User: The target is a thioredoxin-like fold domain-containing protein from Streptomyces.

Target sequence: MIPANTTGPGGVIVRYGDEDATHVLSVYADPRCPYCKRMELDLGAVMEQAADEGRFAVDHHFGTFLDASAGGSGSLEAVAALGAAVDVGQKPFMHYLRALYAEQPSEDQDSFSDRNYLLRLADEVEALQSGDFRQNVLEGKYLPWAAQVSLAFENSGIRSTPTVLFDRTPIAVINALGYAVTPEAFLAEATPL

Starting minibinder: MIKVNVEGKEFEVPGSKAPIYVYFEYYDDDDNLVVVVIHLYYDEDEDKNKYDVSVGRRKRRER

Advisor: All structures and binding changes discussed here are computed predictions, not laboratory measurements.

User: What do the binder edits Y23T and F24P do?

Advisor: The design is predicted to bind far worse. Originally, Y23 lies against target F65, F153 and R159 and forms a backbone hydrogen bond with R159, which F24 grazes. The variant has no reliable placement. Threonine removes a ring and proline disrupts strands, so either could be responsible.

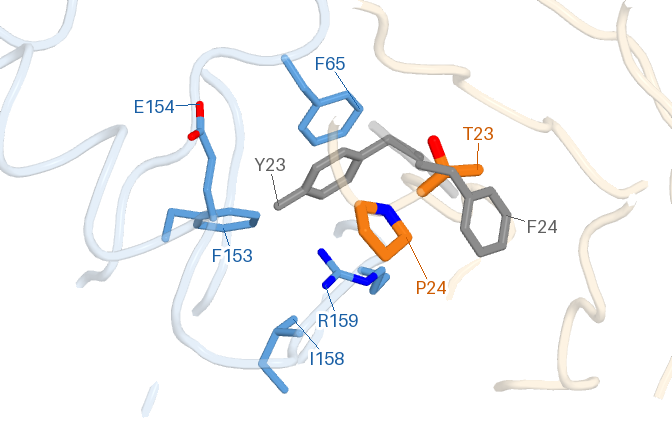
Y23T and F24P overlaid on the earlier pose near target F65, F153 and R159, with old side chains gray, new ones orange and target residues blue. The close-ups each come from a single predicted structure, whose polar contacts are dashed; the description keeps to bonds found in a majority of the models.

User: How about K17W with G56H?

Advisor: This scores far below the starting design, which remains the baseline. Binder K17 only brushes target A176, and G56 brushes target A68 and S69. The variant cannot be placed with confidence. Crowding where glycine sat is plausible, but the contacts don't settle it.

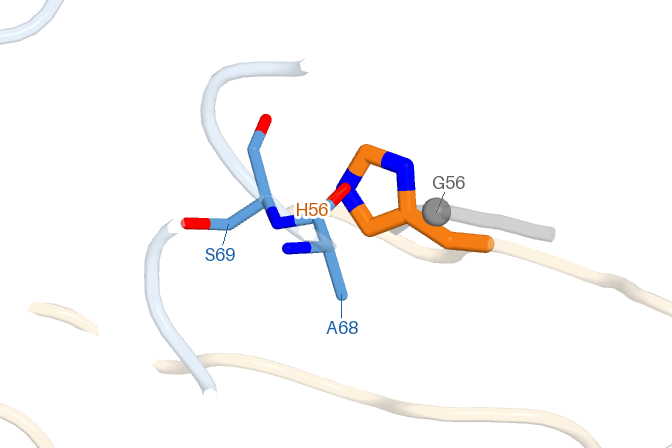
G56H beside target A68 and S69.

User: And V22Y with G56E?

Advisor: The modelled interaction gets much weaker. Binder V22 rests on target R159 in the baseline, but the variant finds no dependable pose. Both failed pairs involving position 56 replace its glycine, hinting at limited room there.

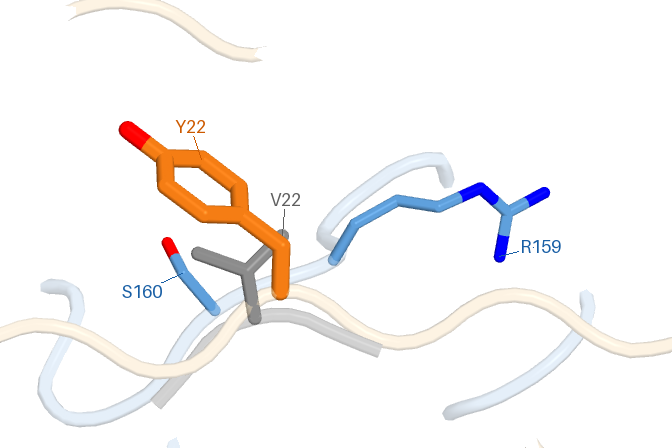
V22Y overlaid on the earlier pose near target R159 and S160.

User: What happens with I20Q and Y23F?

Advisor: The pair is predicted to bind better and becomes the baseline. Binder I20 hardly reaches the target, whereas the amide of Q20 hydrogen-bonds to target S160. F23 keeps the tyrosine's contacts. The new bond is a plausible cause, though this step doesn't separate the edits.

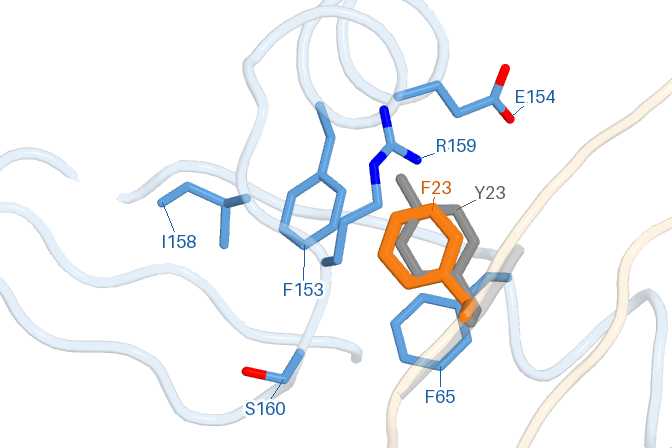
Y23F among target F65, F153, E154 and R159.

User: What about F23M and R61Y?

Advisor: They score far below the baseline. The binder shifts, and M23 meets target L76 and L143 instead of F65, F153 and R159. Y61 has no stable contact to replace R61's salt bridge with target E154, and Q20 loses its hydrogen bond. Losing either the ring or the charge could unseat the binder.

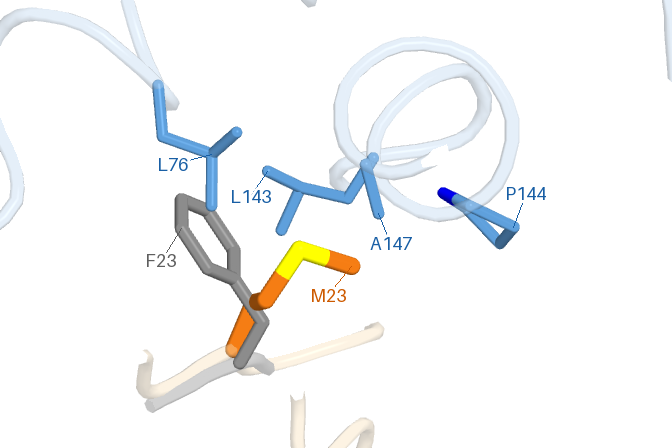
F23M near target L76 and L143, with the old binder overlaid on the new pose.

User: What do G15P and F23Y give?

Advisor: Predicted binding is about the same, so the baseline stays. Binder position 15 makes no lasting target contact either way, and Y23 has the same partners as F23. That suggests Q20 supplied the earlier gain.

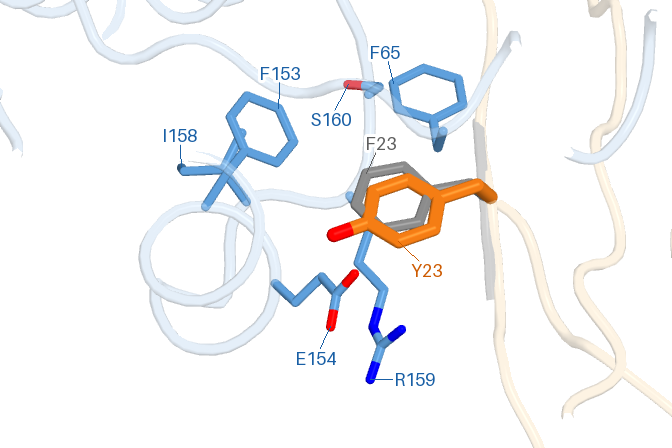
F23Y beside target F65, F153 and R159.

User: How do N5K and E25I fare?

Advisor: The modelled interaction gets stronger, and both edits carry forward. Binder E25 sits close to target E154, acid against acid. I25 touches E154 without that repulsion, and F23 now reaches it too, although R61's salt bridge goes. Position 5 stays off the interface, so charge relief is the likelier, though unisolated, explanation.

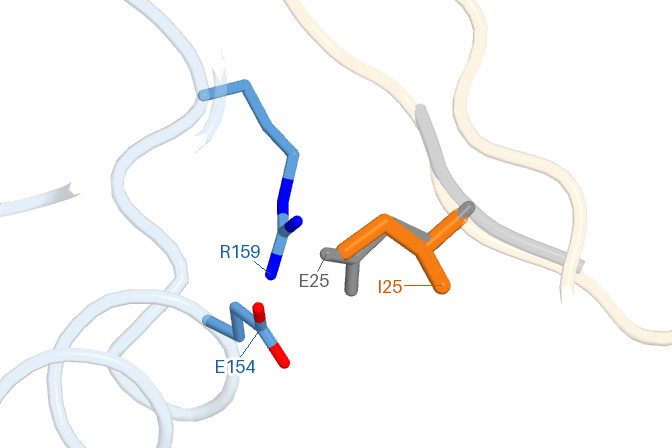
E25I near target E154 and R159.

User: And L33D alone?

Advisor: It scores above the baseline and takes its place. Binder L33 has no consistent target contact, and D33 puts a like charge near target E154, which doesn't explain a gain. The benefit may be indirect: binder R61 regains its salt bridge with E154 and hydrogen-bonds to target S150, while binder R63 settles on target L151.

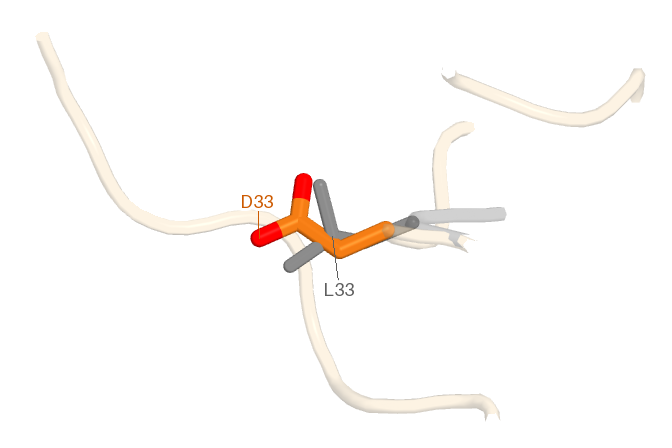
L33D, with no target residue close enough to draw.

User: What does R58I do?

Advisor: The design is predicted to bind much worse. Binder R58 forms a salt bridge with target E154, whereas I58 ends up against target I2 and Q148. Binder V22 also leaves target R159 and S160. As this is a lone edit, it suggests the arginine helps hold the binder in position.

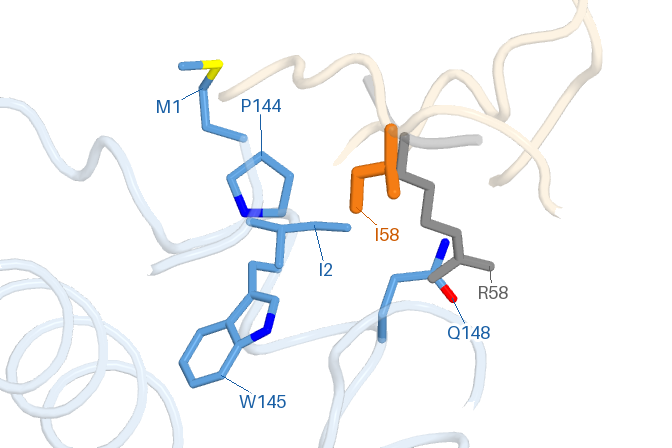
R58I near target I2 and Q148, with the old binder overlaid on the new pose.

User: What about V35K with V37N?

Advisor: The modelled interaction gets far weaker. The binder's valines lie against target A68, F65 and S69. K35 adds a salt bridge to target E154, and N37 hydrogen-bonds to S69 and the F65 backbone. However, binder R58 loses E154, R61 loses target S150 and R63 loses target L151. The new polar bonds seem a poor trade for nonpolar packing and those contacts.

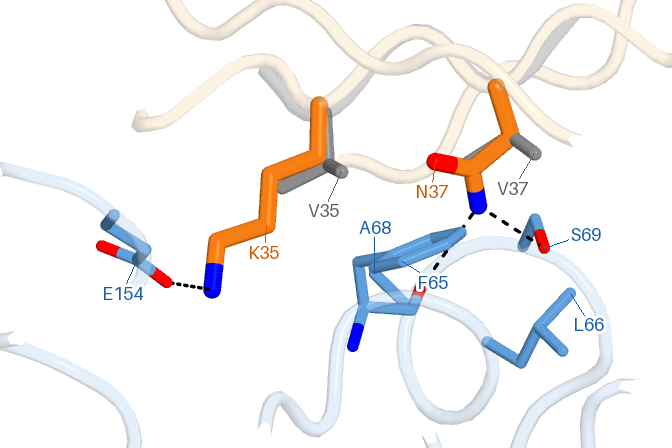
V35K and V37N near target F65, A68, S69 and E154.

User: And F23Y by itself?

Advisor: It scores level with the baseline and isn't kept. Y23 retains the contacts of F23 and adds a hydrogen bond to the backbone of target I158. The ring appears to matter more than the hydroxyl.

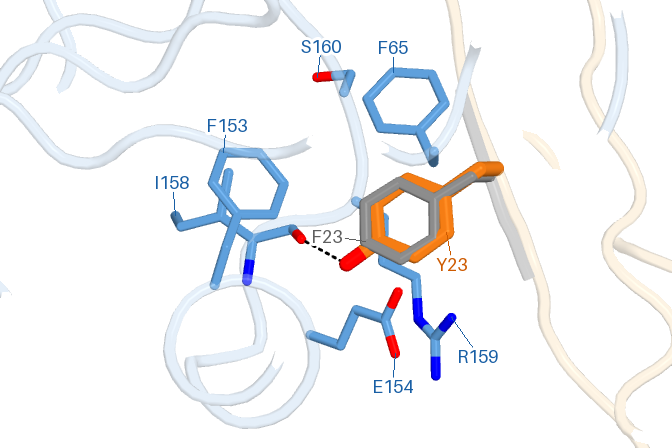
F23Y among target F65, F153, I158 and R159.

User: How do P19I and V22R turn out?

Advisor: They are predicted to bind far worse. Binder P19 nestles against target Y35, I174 and G178, and V22 against target R159 and S160. The binder moves, and neither replacement holds a contact. Proline may shape the loop, or R22 may be repelled by R159.

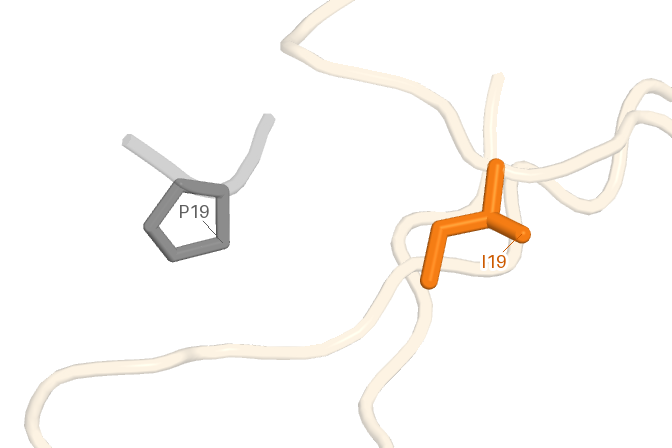
P19I with the old binder overlaid on the new pose and no target residue close enough to draw.

User: What about Y21I with V22Y?

Advisor: The modelled interaction is essentially unchanged, as is the baseline. Binder I21 gives up target L66 but keeps P34, Y35, F65 and the backbone bond to T161. Y22 keeps target S160 but loses R159. Elsewhere, binder Q20 gains a bond to the target P162 backbone, while binder H39 loses target Y35. Tolerance of Y22 here casts suspicion on G56E in the earlier pair.

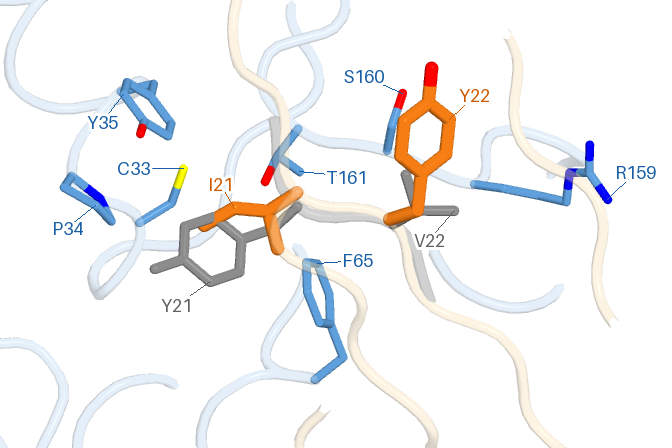
Y21I and V22Y near target P34, Y35, F65 and S160.

User: And V37I with S54T?

Advisor: This scores about even with the baseline, so neither is kept. Binder I37 adds target L66 and A68 to valine's F65 and S69, while T54 touches target S69 as S54 does. The extra bulk seems to fit without helping.

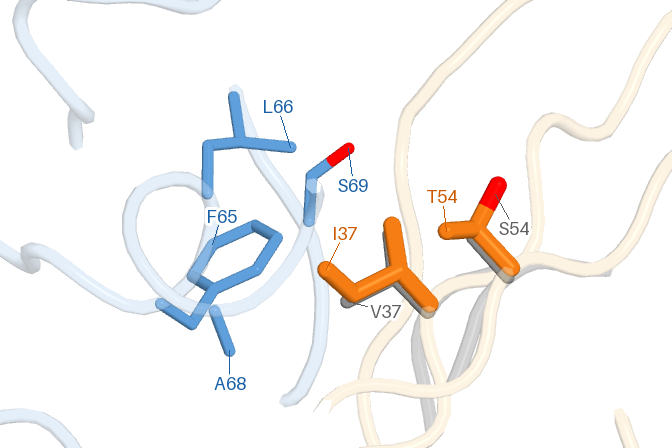
V37I and S54T beside target F65, L66, A68 and S69.

User: What do P19V and V22Q do?

Advisor: The design scores far below the baseline. Binder V19 keeps target Y35 and G178 but loses I174, as does binder A18. Q22 keeps target S160 but loses R159. Y22 loses R159 too without a net penalty, so replacing the proline is the likelier cause.

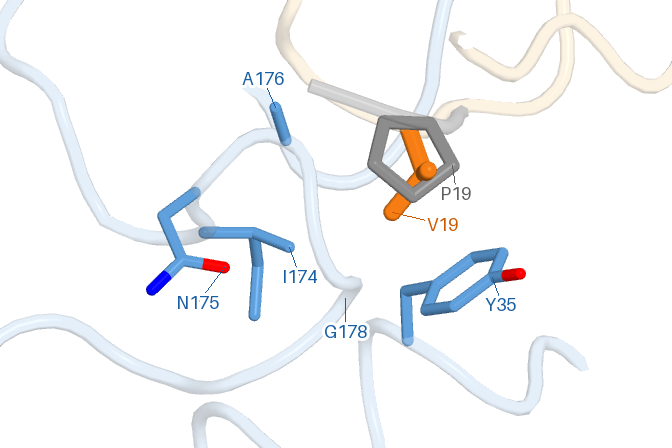
P19V near target Y35, I174 and G178.

User: How about Q20R with V37I?

Advisor: These are predicted to bind worse. Binder R20 merely skims target S160, losing glutamine's hydrogen bond, and I37 trades target F65 for L66 and A68. Since V37I is tolerated alongside S54T, Q20R is the more probable culprit.

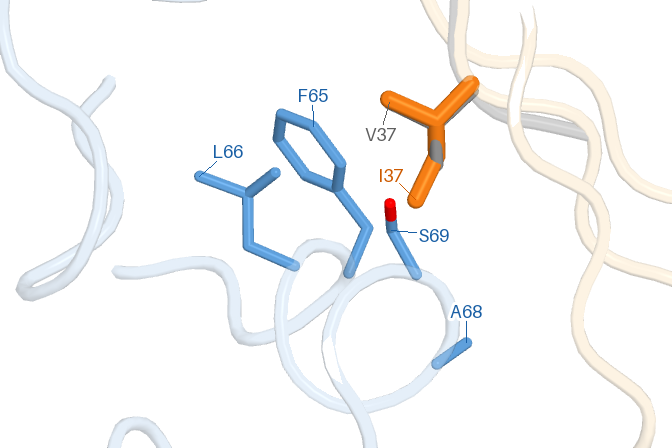
V37I near target F65, L66, A68 and S69.

User: Which design is best overall, and what does this target want?

Advisor: The best carries N5K, I20Q, Y23F, E25I and L33D. It is predicted to bind far better than the start, with a confidently modelled interface.

Final sequence: MIKVKVEGKEFEVPGSKAPQYVFFIYYDDDDNDVVVVIHLYYDEDEDKNKYDVSVGRRKRRER

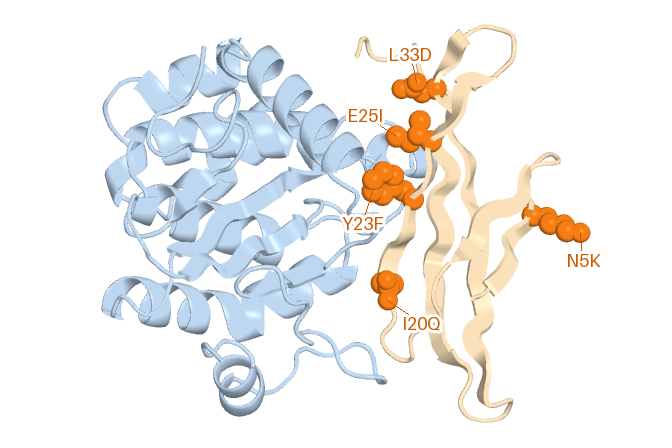
The final complex, with the target pale blue, the binder pale orange and side chains that differ from the start as orange spheres.

The predictions favor a binder strand whose positions 21 and 23 form backbone bonds with target T161 and R159. Along it, they favor glutamine at 20 for target S160, a hydrophobic side chain at 21 against target P34, Y35 and F65, and phenylalanine or tyrosine at 23 against target F65 and F153.

Around target E154, they favor an uncharged residue at binder position 25 and arginines at 58 and 61. D33 helps despite its charge, perhaps indirectly. Binder positions 35 and 37 appear to suit small, branched, nonpolar side chains.

Avoid removing R58 and, on the evidence of paired edits, replacing P19 or G56, losing the ring at 23, or making 35 and 37 polar. Added hydrogen bonds alone don't guarantee stronger predicted binding.